# Fitting a minibinder to a bacterial protein-glutamate methylesterase

The site on this bacterial protein-glutamate methylesterase posed a mixed chemical problem. Leucine, isoleucine and valine side chains formed a hydrophobic patch, bordered by exposed loop backbone and charged residues of both signs. A binder had to cover the patch without stranding the polar groups around it.

Target sequence: MSELPLPELAARPIEAIVIGASAGGVEALSEILPALRRGAAVATMVVLHLPRERPSLLAQIFADRCRQPVVEAQDKEPAQAGVIHFAPPDYHLLVDRSEDGPILAMSNDELVNYSRPAIDVLFESAADVYGPRLLGILLTGGNHDGAAGMQAIARAGGVTVVQSPQQAQVPYMPAQALAMGNIDYVLTLQQIADLLRTLGASGLAQEKERR

Starting 94-residue minibinder: SLWYRAKLGIENSNLTKEQKEKGYRVLQLILDISMDNELILFFLAFVIRKKGNGEGISKKFLEAVEERILEYVDDIVETGEELKKAIKEFFKAL

Backbone model:
Amino acid sequence: MSELPLPELAARPIEAIVIGASAGGVEALSEILPALRRGAAVATMVVLHLPRERPSLLAQIFADRCRQPVVEAQDKEPAQAGVIHFAPPDYHLLVDRSEDGPILAMSNDELVNYSRPAIDVLFESAADVYGPRLLGILLTGGNHDGAAGMQAIARAGGVTVVQSPQQAQVPYMPAQALAMGNIDYVLTLQQIADLLRTLGASGLAQEKERR
Amino acid sequence: SLWYRAKLGIENSNLTKEQKEKGYRVLQLILDISMDNELILFFLAFVIRKKGNGEGISKKFLEAVEERILEYVDDIVETGEELKKAIKEFFKAL
């Protein structure tokens, strides 16, 4: 039995999940993204760093493995509940406000942390929009991108999760974020998958009951 | 690991003996160059699963995956001719 407070976390009204990864991230995402239930009331956005990025087939392949639609994010489109959005290559992915709710924005501004898309850019912009309704997850990787973004999520009252550095294929990224403090949970991929399996269902049910 | 998952995917599949042998050759060549490229392995594991389970994958998409794998090989190794040839032979047999 897990001693982690997963039931308490699953009961929070999480509306969005942001995930960052680099080296080792394809396998890590393959373990956790399929856990998201069809129709869960959370919007998921992913930045995945990989060397020598090319126009991506990843969203199509992940869509085959996942219970939710998996799409490459489009500029000025809604951050859709029940959909997994991957940042496109060579653009920063941001979350912005609109009259009709959160939307996705893309920017070809300068590199951040030697990266575009950068994890910090997604995490910081999402923290501004979602505040305490945001879950941030930082996985395996080889640079410090995401650490500042996790701090922004914490300051906004969101939940911060890092993959256990002991488990991560490349522990540097989660370890850097952990060392900066303000990380709520250090979890294995299985524990993250278990958490994702429960999210959105509780939030969807709670929102429906209130209305 | 993705390498090991791809290897098990071949072994547990309904691929023909010829297809399995060509797939193992690709995996062995990746191992020989000490290359742990997770995108190449992720795409290979996907194709092996789809073909090995008798699931459909369009010819157009199969060709797109092959092309992307070959592009990644060109990005990573200077002398990937033998590996690229093995990849082409594997995809042709699928």

Nothing was tested at the bench; all structures and effects on binding were computed. Each mutant was made from the best design so far, called the template, and compared with it. All replacements were in the binder, whose second helix initially supplied most of the interface.

## 1. Phe61→His

Binder Phe61, in the third helix, lay against target Leu57, Gln60 and Ile61. Replacing it with histidine was predicted to impair binding severely, and the template was kept. The mutant could not be placed on the target with confidence. A more polar ring may have suited this spot poorly in the starting design, but there were no reliable contacts to confirm that.

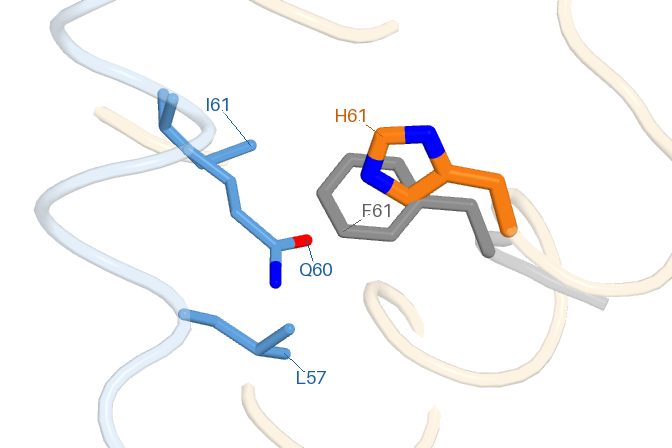
Phe61→His beside target Leu57, Gln60 and Ile61, with the old side chain in gray, the new one in orange and target residues in blue. These views use one predicted model apiece and draw its polar contacts as dashes; a bond that most other predictions lack is treated as absent in the text.

## 2. Arg49→His

In the second helix, binder Arg49 formed a salt bridge with target Asp64. With histidine there, predicted affinity was about the same, so the template stood. His49 made no lasting contact with the target. The bridge appeared dispensable, perhaps because binder Lys50 also paired with that aspartate.

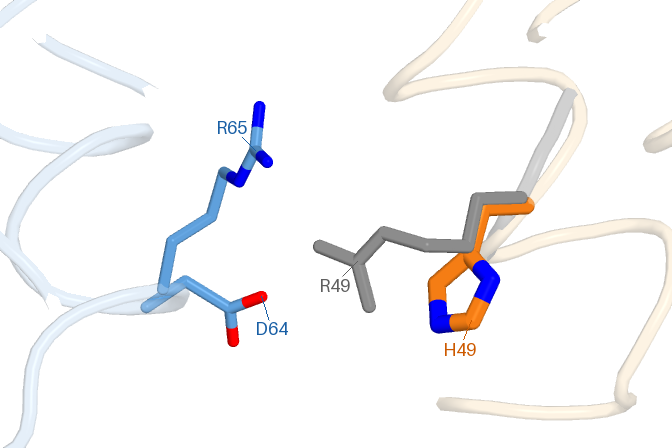
Arg49→His near target Asp64 and Arg65.

## 3. Arg68→Glu

Binder Arg68 reached from the third helix to target Arg54 and Leu57. Reversing its charge was predicted to improve binding, and this mutant became the template.

Glu68 rested against target Ser56 and Leu57, hydrogen-bonding to the serine and to the leucine's backbone, while binder Phe43 lost contact with that leucine. The carboxylate probably helped by accepting hydrogen bonds at the start of a target helix and by removing a positive charge from beside target Arg54.

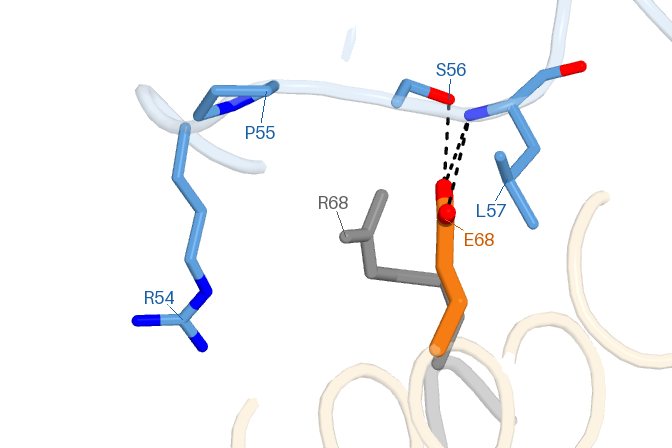
Arg68→Glu alongside target Arg54, Pro55, Ser56 and Leu57.

## 4. Leu39→Met/Phe61→Thr

Binder Leu39, in the second helix, touched target Val26, Leu50 and Pro51, while binder Phe61 now met target Leu57 and Gln60. Predicted affinity was far lower for the double mutant, which was dropped. No reliable bound arrangement emerged. Both replacements altered hydrophobic contacts, but the loss could not be assigned to either alone.

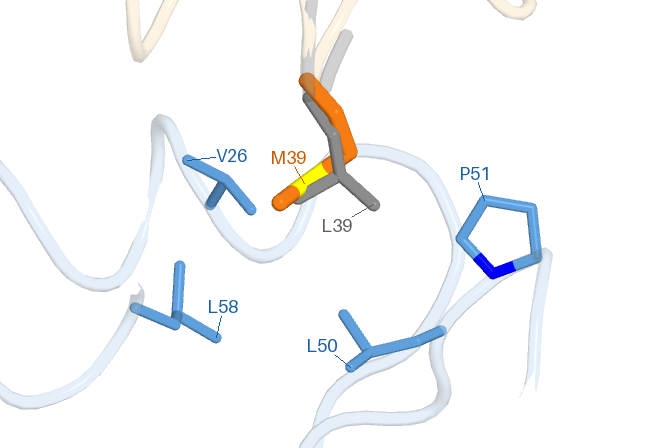
Leu39→Met among target Val26, Leu50, Pro51 and Leu58.

## 5. Phe43→Met

The ring of binder Phe43, also in the second helix, covered target Leu58 and Ile61. Methionine was expected to make little difference to binding and was not adopted.

Met43 kept only the contact with target Ile61. Binder Leu39 picked up target Leu58 and binder Lys50 settled against target Asp64, but binder Glu38 lost hydrogen bonds to the backbone of target Gly25 and Glu27. These gains and losses may have roughly cancelled.

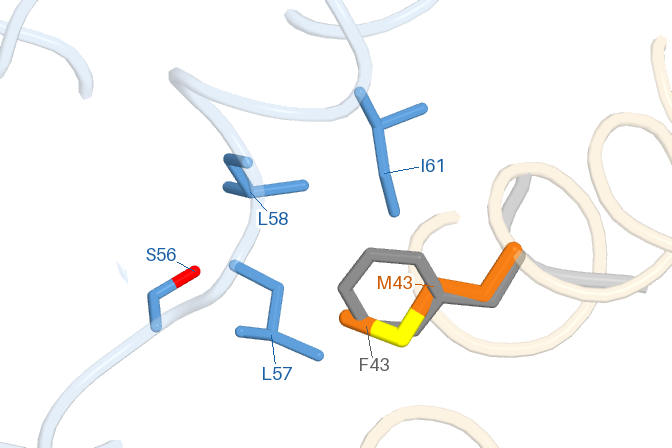
Phe43→Met with target Ser56, Leu57, Leu58 and Ile61.

## 6. Asp36→Phe/Ala45→Asp/Val65→Thr

Binder Asp36 and Ala45, in the second helix, had no consistent target partners, and Val65, in the third, only grazed target Leu57. Together the replacements were predicted to diminish binding greatly, leaving the template unchanged.

The modelled complex was too uncertain to interpret. Putting polar groups in place of alanine and valine may have disturbed the packing of the binder's own helices, though no replacement was isolated.

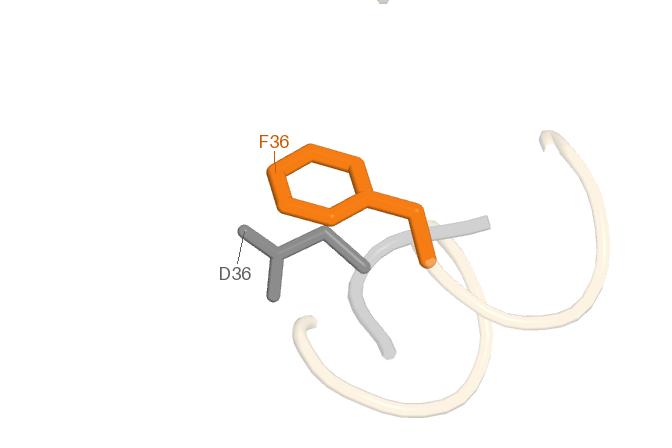
Asp36→Phe with the mutant laid onto the earlier design's pose, where no target residue was close enough to draw.

## 7. Asp36→Phe/Ala64→Glu

Binder Asp36, which lacked a steady partner, was replaced again, this time with third-helix Ala64, which brushed target Leu57. Predicted affinity was much higher, and both replacements were carried forward.

Phe36 lay against target Pro51 and Arg52, whereas Glu64 remained at the fringe of target Leu57. The first helix also engaged differently: binder Trp3 reached target Gly142 and Val170, binder Tyr4 reached target Pro171, and binder Leu2 left target Glu27. An aromatic face suits both proline and arginine, making Phe36 a plausible contributor, although its share could not be separated from that of Glu64. Its presence here suggested that the previous mutant had suffered from its other replacements.

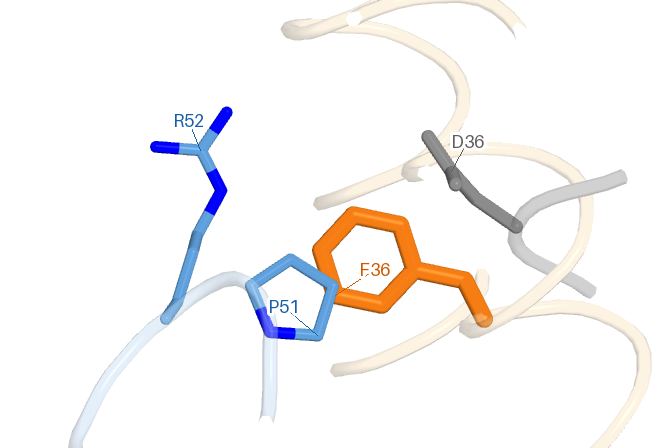
Asp36→Phe next to target Pro51 and Arg52.

## 8. Ser1→Asn/Leu8→Met/Asn37→Ile

At the binder's amino terminus, Ser1 lightly touched target Gln169 and Pro171; binder Leu8 and Asn37 made no regular contact. The three replacements were predicted to boost binding and entered the template.

Asn1 hydrogen-bonded to the backbone of target Gln169, Met8 met the ring of target Tyr172, and Ile37 found no partner. Binder Met35 also gained target Ser22, and binder Leu39 gained target Val26. A closer fit along the first helix may have explained the gain, but no single replacement could be credited.

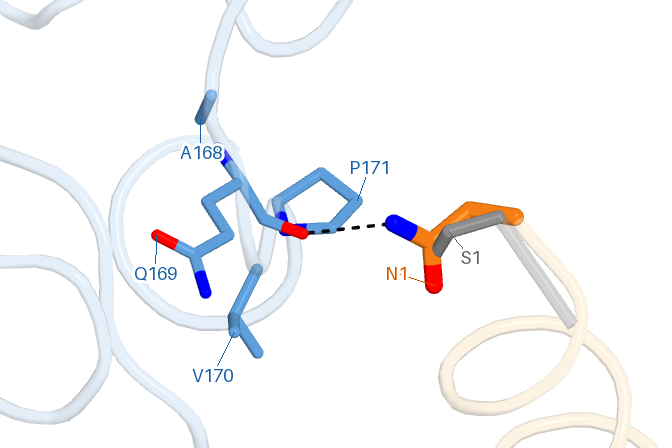
Ser1→Asn by target Ala168, Gln169, Val170 and Pro171.

## 9. Phe43→Ile/Glu71→Trp

Binder Phe43 now spanned target Leu57, Leu58 and Ile61, and binder Glu71 formed a salt bridge with target Arg54. This pair was expected to hurt binding and was set aside.

Ile43 reached only target Ile61, and Trp71 leaned on the arginine without offering an opposite charge. Binder Glu68 lost its hydrogen bond to target Ser56, and the newly gained contacts of binder Met35 and Leu39 disappeared. Since methionine had been tolerated at position 43 with similarly reduced contact, the lost salt bridge or isoleucine's branched shape seemed likelier causes than the missing ring.

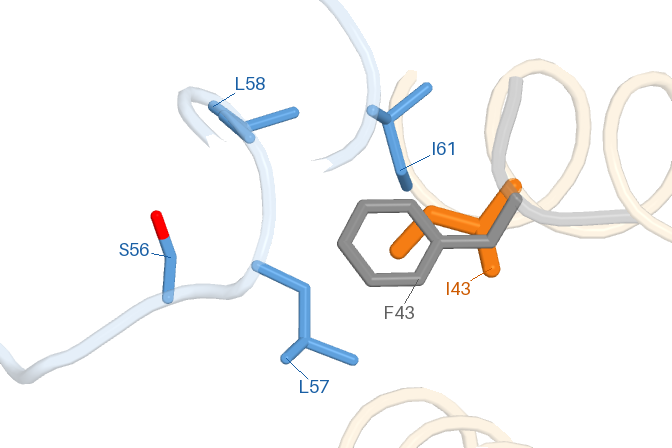
Phe43→Ile with target Ser56, Leu57, Leu58 and Ile61.

## 10. Tyr4→Leu

Binder Tyr4, in the first helix, sat against target Pro171 and Tyr172. Leucine left predicted affinity essentially unchanged, and the template kept tyrosine. Leu4 touched the same residues, suggesting that nonpolar surface mattered more here than an aromatic ring or hydroxyl group.

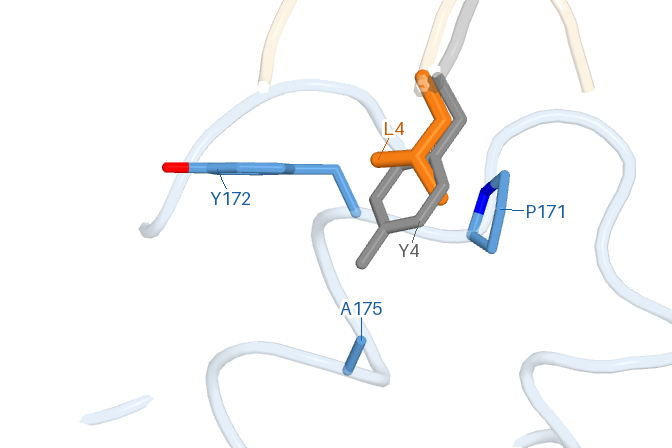
Tyr4→Leu near target Pro171, Tyr172 and Ala175.

## 11. Trp3→Asp/Asp32→Trp

Binder Trp3 covered target Gly142 and Val170, while binder Asp32, in the second helix, touched target Pro51. Exchanging the two side chains was predicted to impair binding, so neither replacement was kept.

Asp3 scarcely reached target Val170, though Trp32 contacted target Pro51 and Arg52. Binder Met8, Met35 and Leu39 lost target Tyr172, Ser22 and Val26, respectively. A small charged group was probably a poor substitute for an indole on a nonpolar surface, but added bulk at position 32 could also have contributed.

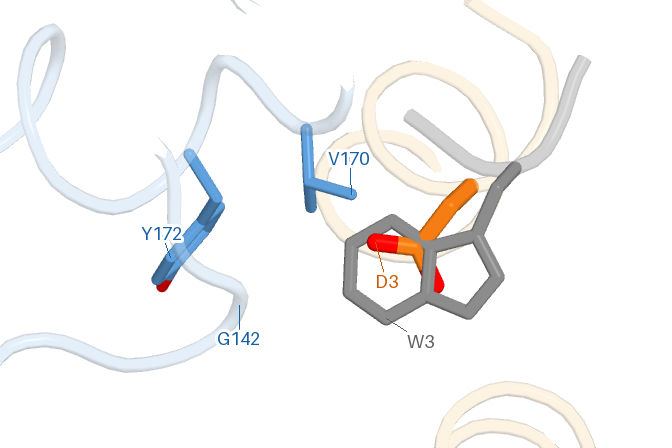
Trp3→Asp with target Gly142, Val170 and Tyr172.

## 12. Phe61→Thr

Binder Phe61, still resting on target Leu57 and Gln60, was now changed to threonine alone. Predicted binding held about level, and the template was retained.

Thr61 only skimmed target Gln60, and binder Glu68 no longer nestled against target Leu57. The ring thus appeared unnecessary in this template. Either Leu39→Met had driven the fourth mutant's result, or the broader interface had since reduced reliance on position 61, which would also fit the early result with histidine.

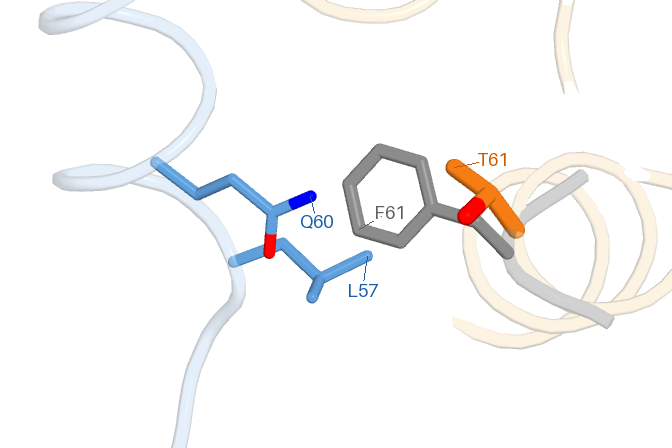
Phe61→Thr beside target Leu57 and Gln60.

## 13. Leu31→Thr/Glu38→Trp

Binder Leu31 contacted target Ala23 and Val170. Binder Glu38 hydrogen-bonded to the backbone of target Gly24, Val26 and Glu27, despite the last residue's like charge. Predicted affinity was far lower with both replaced, and the mutant was discarded.

Thr31 retained only target Ala23, and Trp38 lay against target Glu27 with none of the backbone bonds. Further away, binder Glu68 lost its bond to target Ser56 and binder Glu82 its salt bridge to target Arg52; new contacts from binder Trp3 and Phe61 did not compensate. An indole cannot accept hydrogen bonds from backbone amides as a carboxylate can, a likely cause, although shortening position 31 may also have mattered.

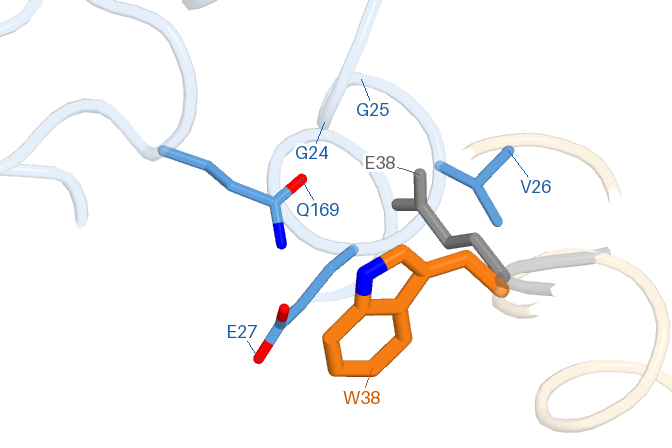
Glu38→Trp among target Gly24, Gly25, Val26, Glu27 and Gln169.

## 14. Asn1→Ser/Met8→Leu/Glu68→Arg

These replacements restored three starting residues. In the template, Asn1 bonded to the backbone of target Gln169, Met8 touched target Tyr172, and Glu68 bonded to target Ser56 and Leu57. The reversal was predicted to diminish binding and was not adopted.

Ser1 and Leu8 made only glancing contacts, and Arg68 returned to target Arg54 and Leu57 without the hydrogen bonds. This agreed with the earlier predicted gains but did not show which position mattered most.

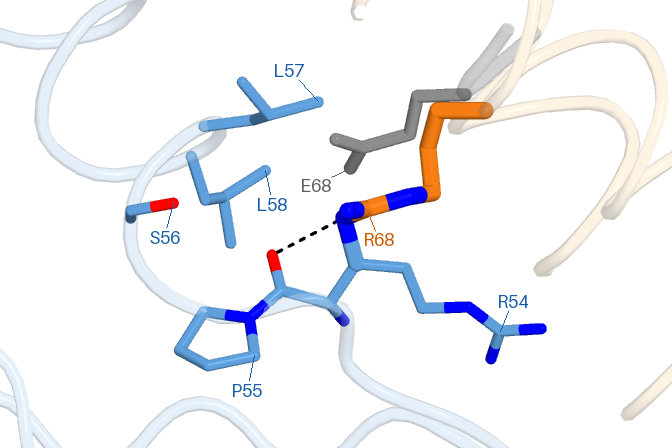
Glu68→Arg along target Arg54, Pro55, Ser56, Leu57 and Leu58.

## 15. Phe46→Arg/Phe61→Tyr

Binder Phe46, in the second helix, lay over target Ile61 and Asp64, and binder Phe61 over target Leu57 and Gln60. Replacing both was expected to hurt binding, and the template stood.

Arg46 kept its neighbours and formed a salt bridge with target Asp64, but binder Arg49 and Lys50 lost theirs. Tyr61 only brushed target Ile61 and Asp64, and binder Leu39 lost target Leu50. The new arginine seemingly competed for an acid that already had partners, though the shifted tyrosine may have shared responsibility.

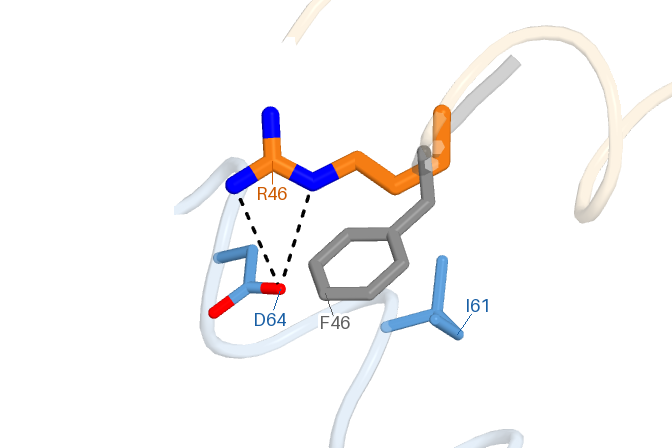
Phe46→Arg next to target Ile61 and Asp64.

## 16. Asp32→Phe/Thr79→Trp

Binder Asp32 touched target Pro51, and binder Thr79, in the third helix, hydrogen-bonded to target Arg52. With aromatic residues at both positions, predicted affinity was lower, and the template was kept.

Phe32 gained no new partner, while Trp79 lost the hydrogen bond and hardly reached target Pro51 and Arg52. Binder Met35 and Leu39 lost target Ser22 and Val26, and binder Glu68 lost its bond to target Ser56. Extra bulk beside this loop may have unsettled the wider interface.

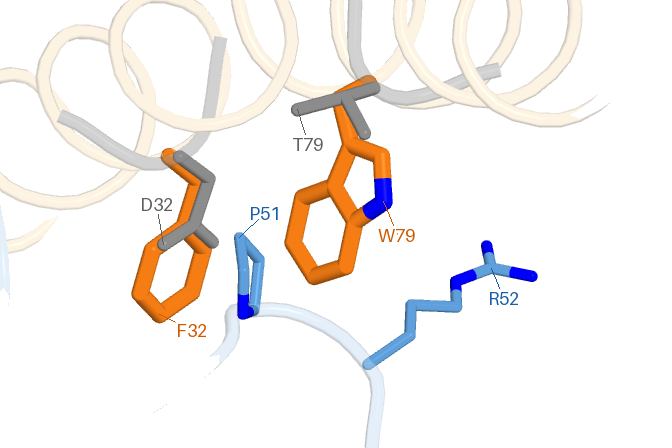
Thr79→Trp and Asp32→Phe around target Pro51 and Arg52.

## The resulting design

The best design was the eighth mutant, carrying Ser1→Asn/Leu8→Met/Asp36→Phe/Asn37→Ile/Ala64→Glu/Arg68→Glu relative to the start. Its predicted affinity was far higher than the starting design's, and its interface was modelled with confidence.

Final sequence: NLWYRAKMGIENSNLTKEQKEKGYRVLQLILDISMFIELILFFLAFVIRKKGNGEGISKKFLEEVEEEILEYVDDIVETGEELKKAIKEFFKAL

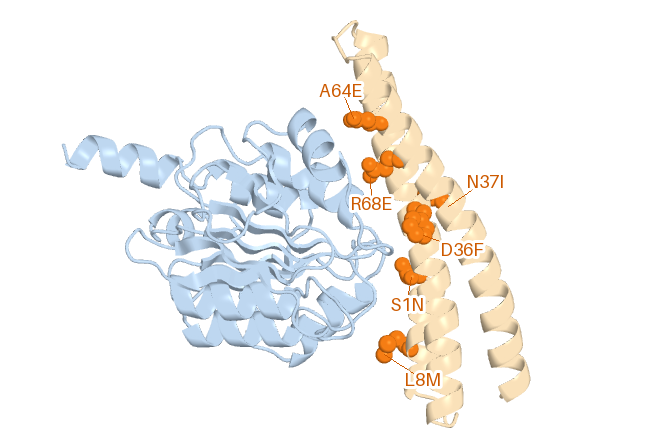
The whole final complex, with the target in pale blue, the binder in pale orange and side chains differing from the start as orange spheres.

## What this target wanted from a binder

The predictions favored a hydrophobic second helix, with binder Leu39, Phe42, Phe43 and Phe46 covering the patch around target Val26, Leu58 and Ile61. Binder Met35 and an aromatic residue at 36 extended this surface to target Pro51. In the first helix, binder Trp3, Tyr4 and Met8 covered target Val170 to Tyr172. Methionine at binder position 43 and leucine at 4 were tolerated. Binder position 61 accepted threonine in the final template, although histidine was predicted to hurt greatly in the first.

Around that core, the favored designs placed acids against hydrogen-bond donors and positive charges: binder Glu38 at the backbone of target Gly24, Val26 and Glu27, binder Glu68 at target Ser56 and Leu57, and binder Glu71, Asp75, Glu78 and Glu82 opposite target Arg52 and Arg54. Arg68→Glu was the only replacement predicted to help when made alone.

The predictions therefore argued against arginine at binder position 68. With less certainty, because the replacements came in groups, they also disfavored trading the acids at 38 or 71 for tryptophan, shrinking Trp3 to an acid, adding large rings at 32 and 79, putting polar groups at 45 and 65, or crowding another positive charge around target Asp64.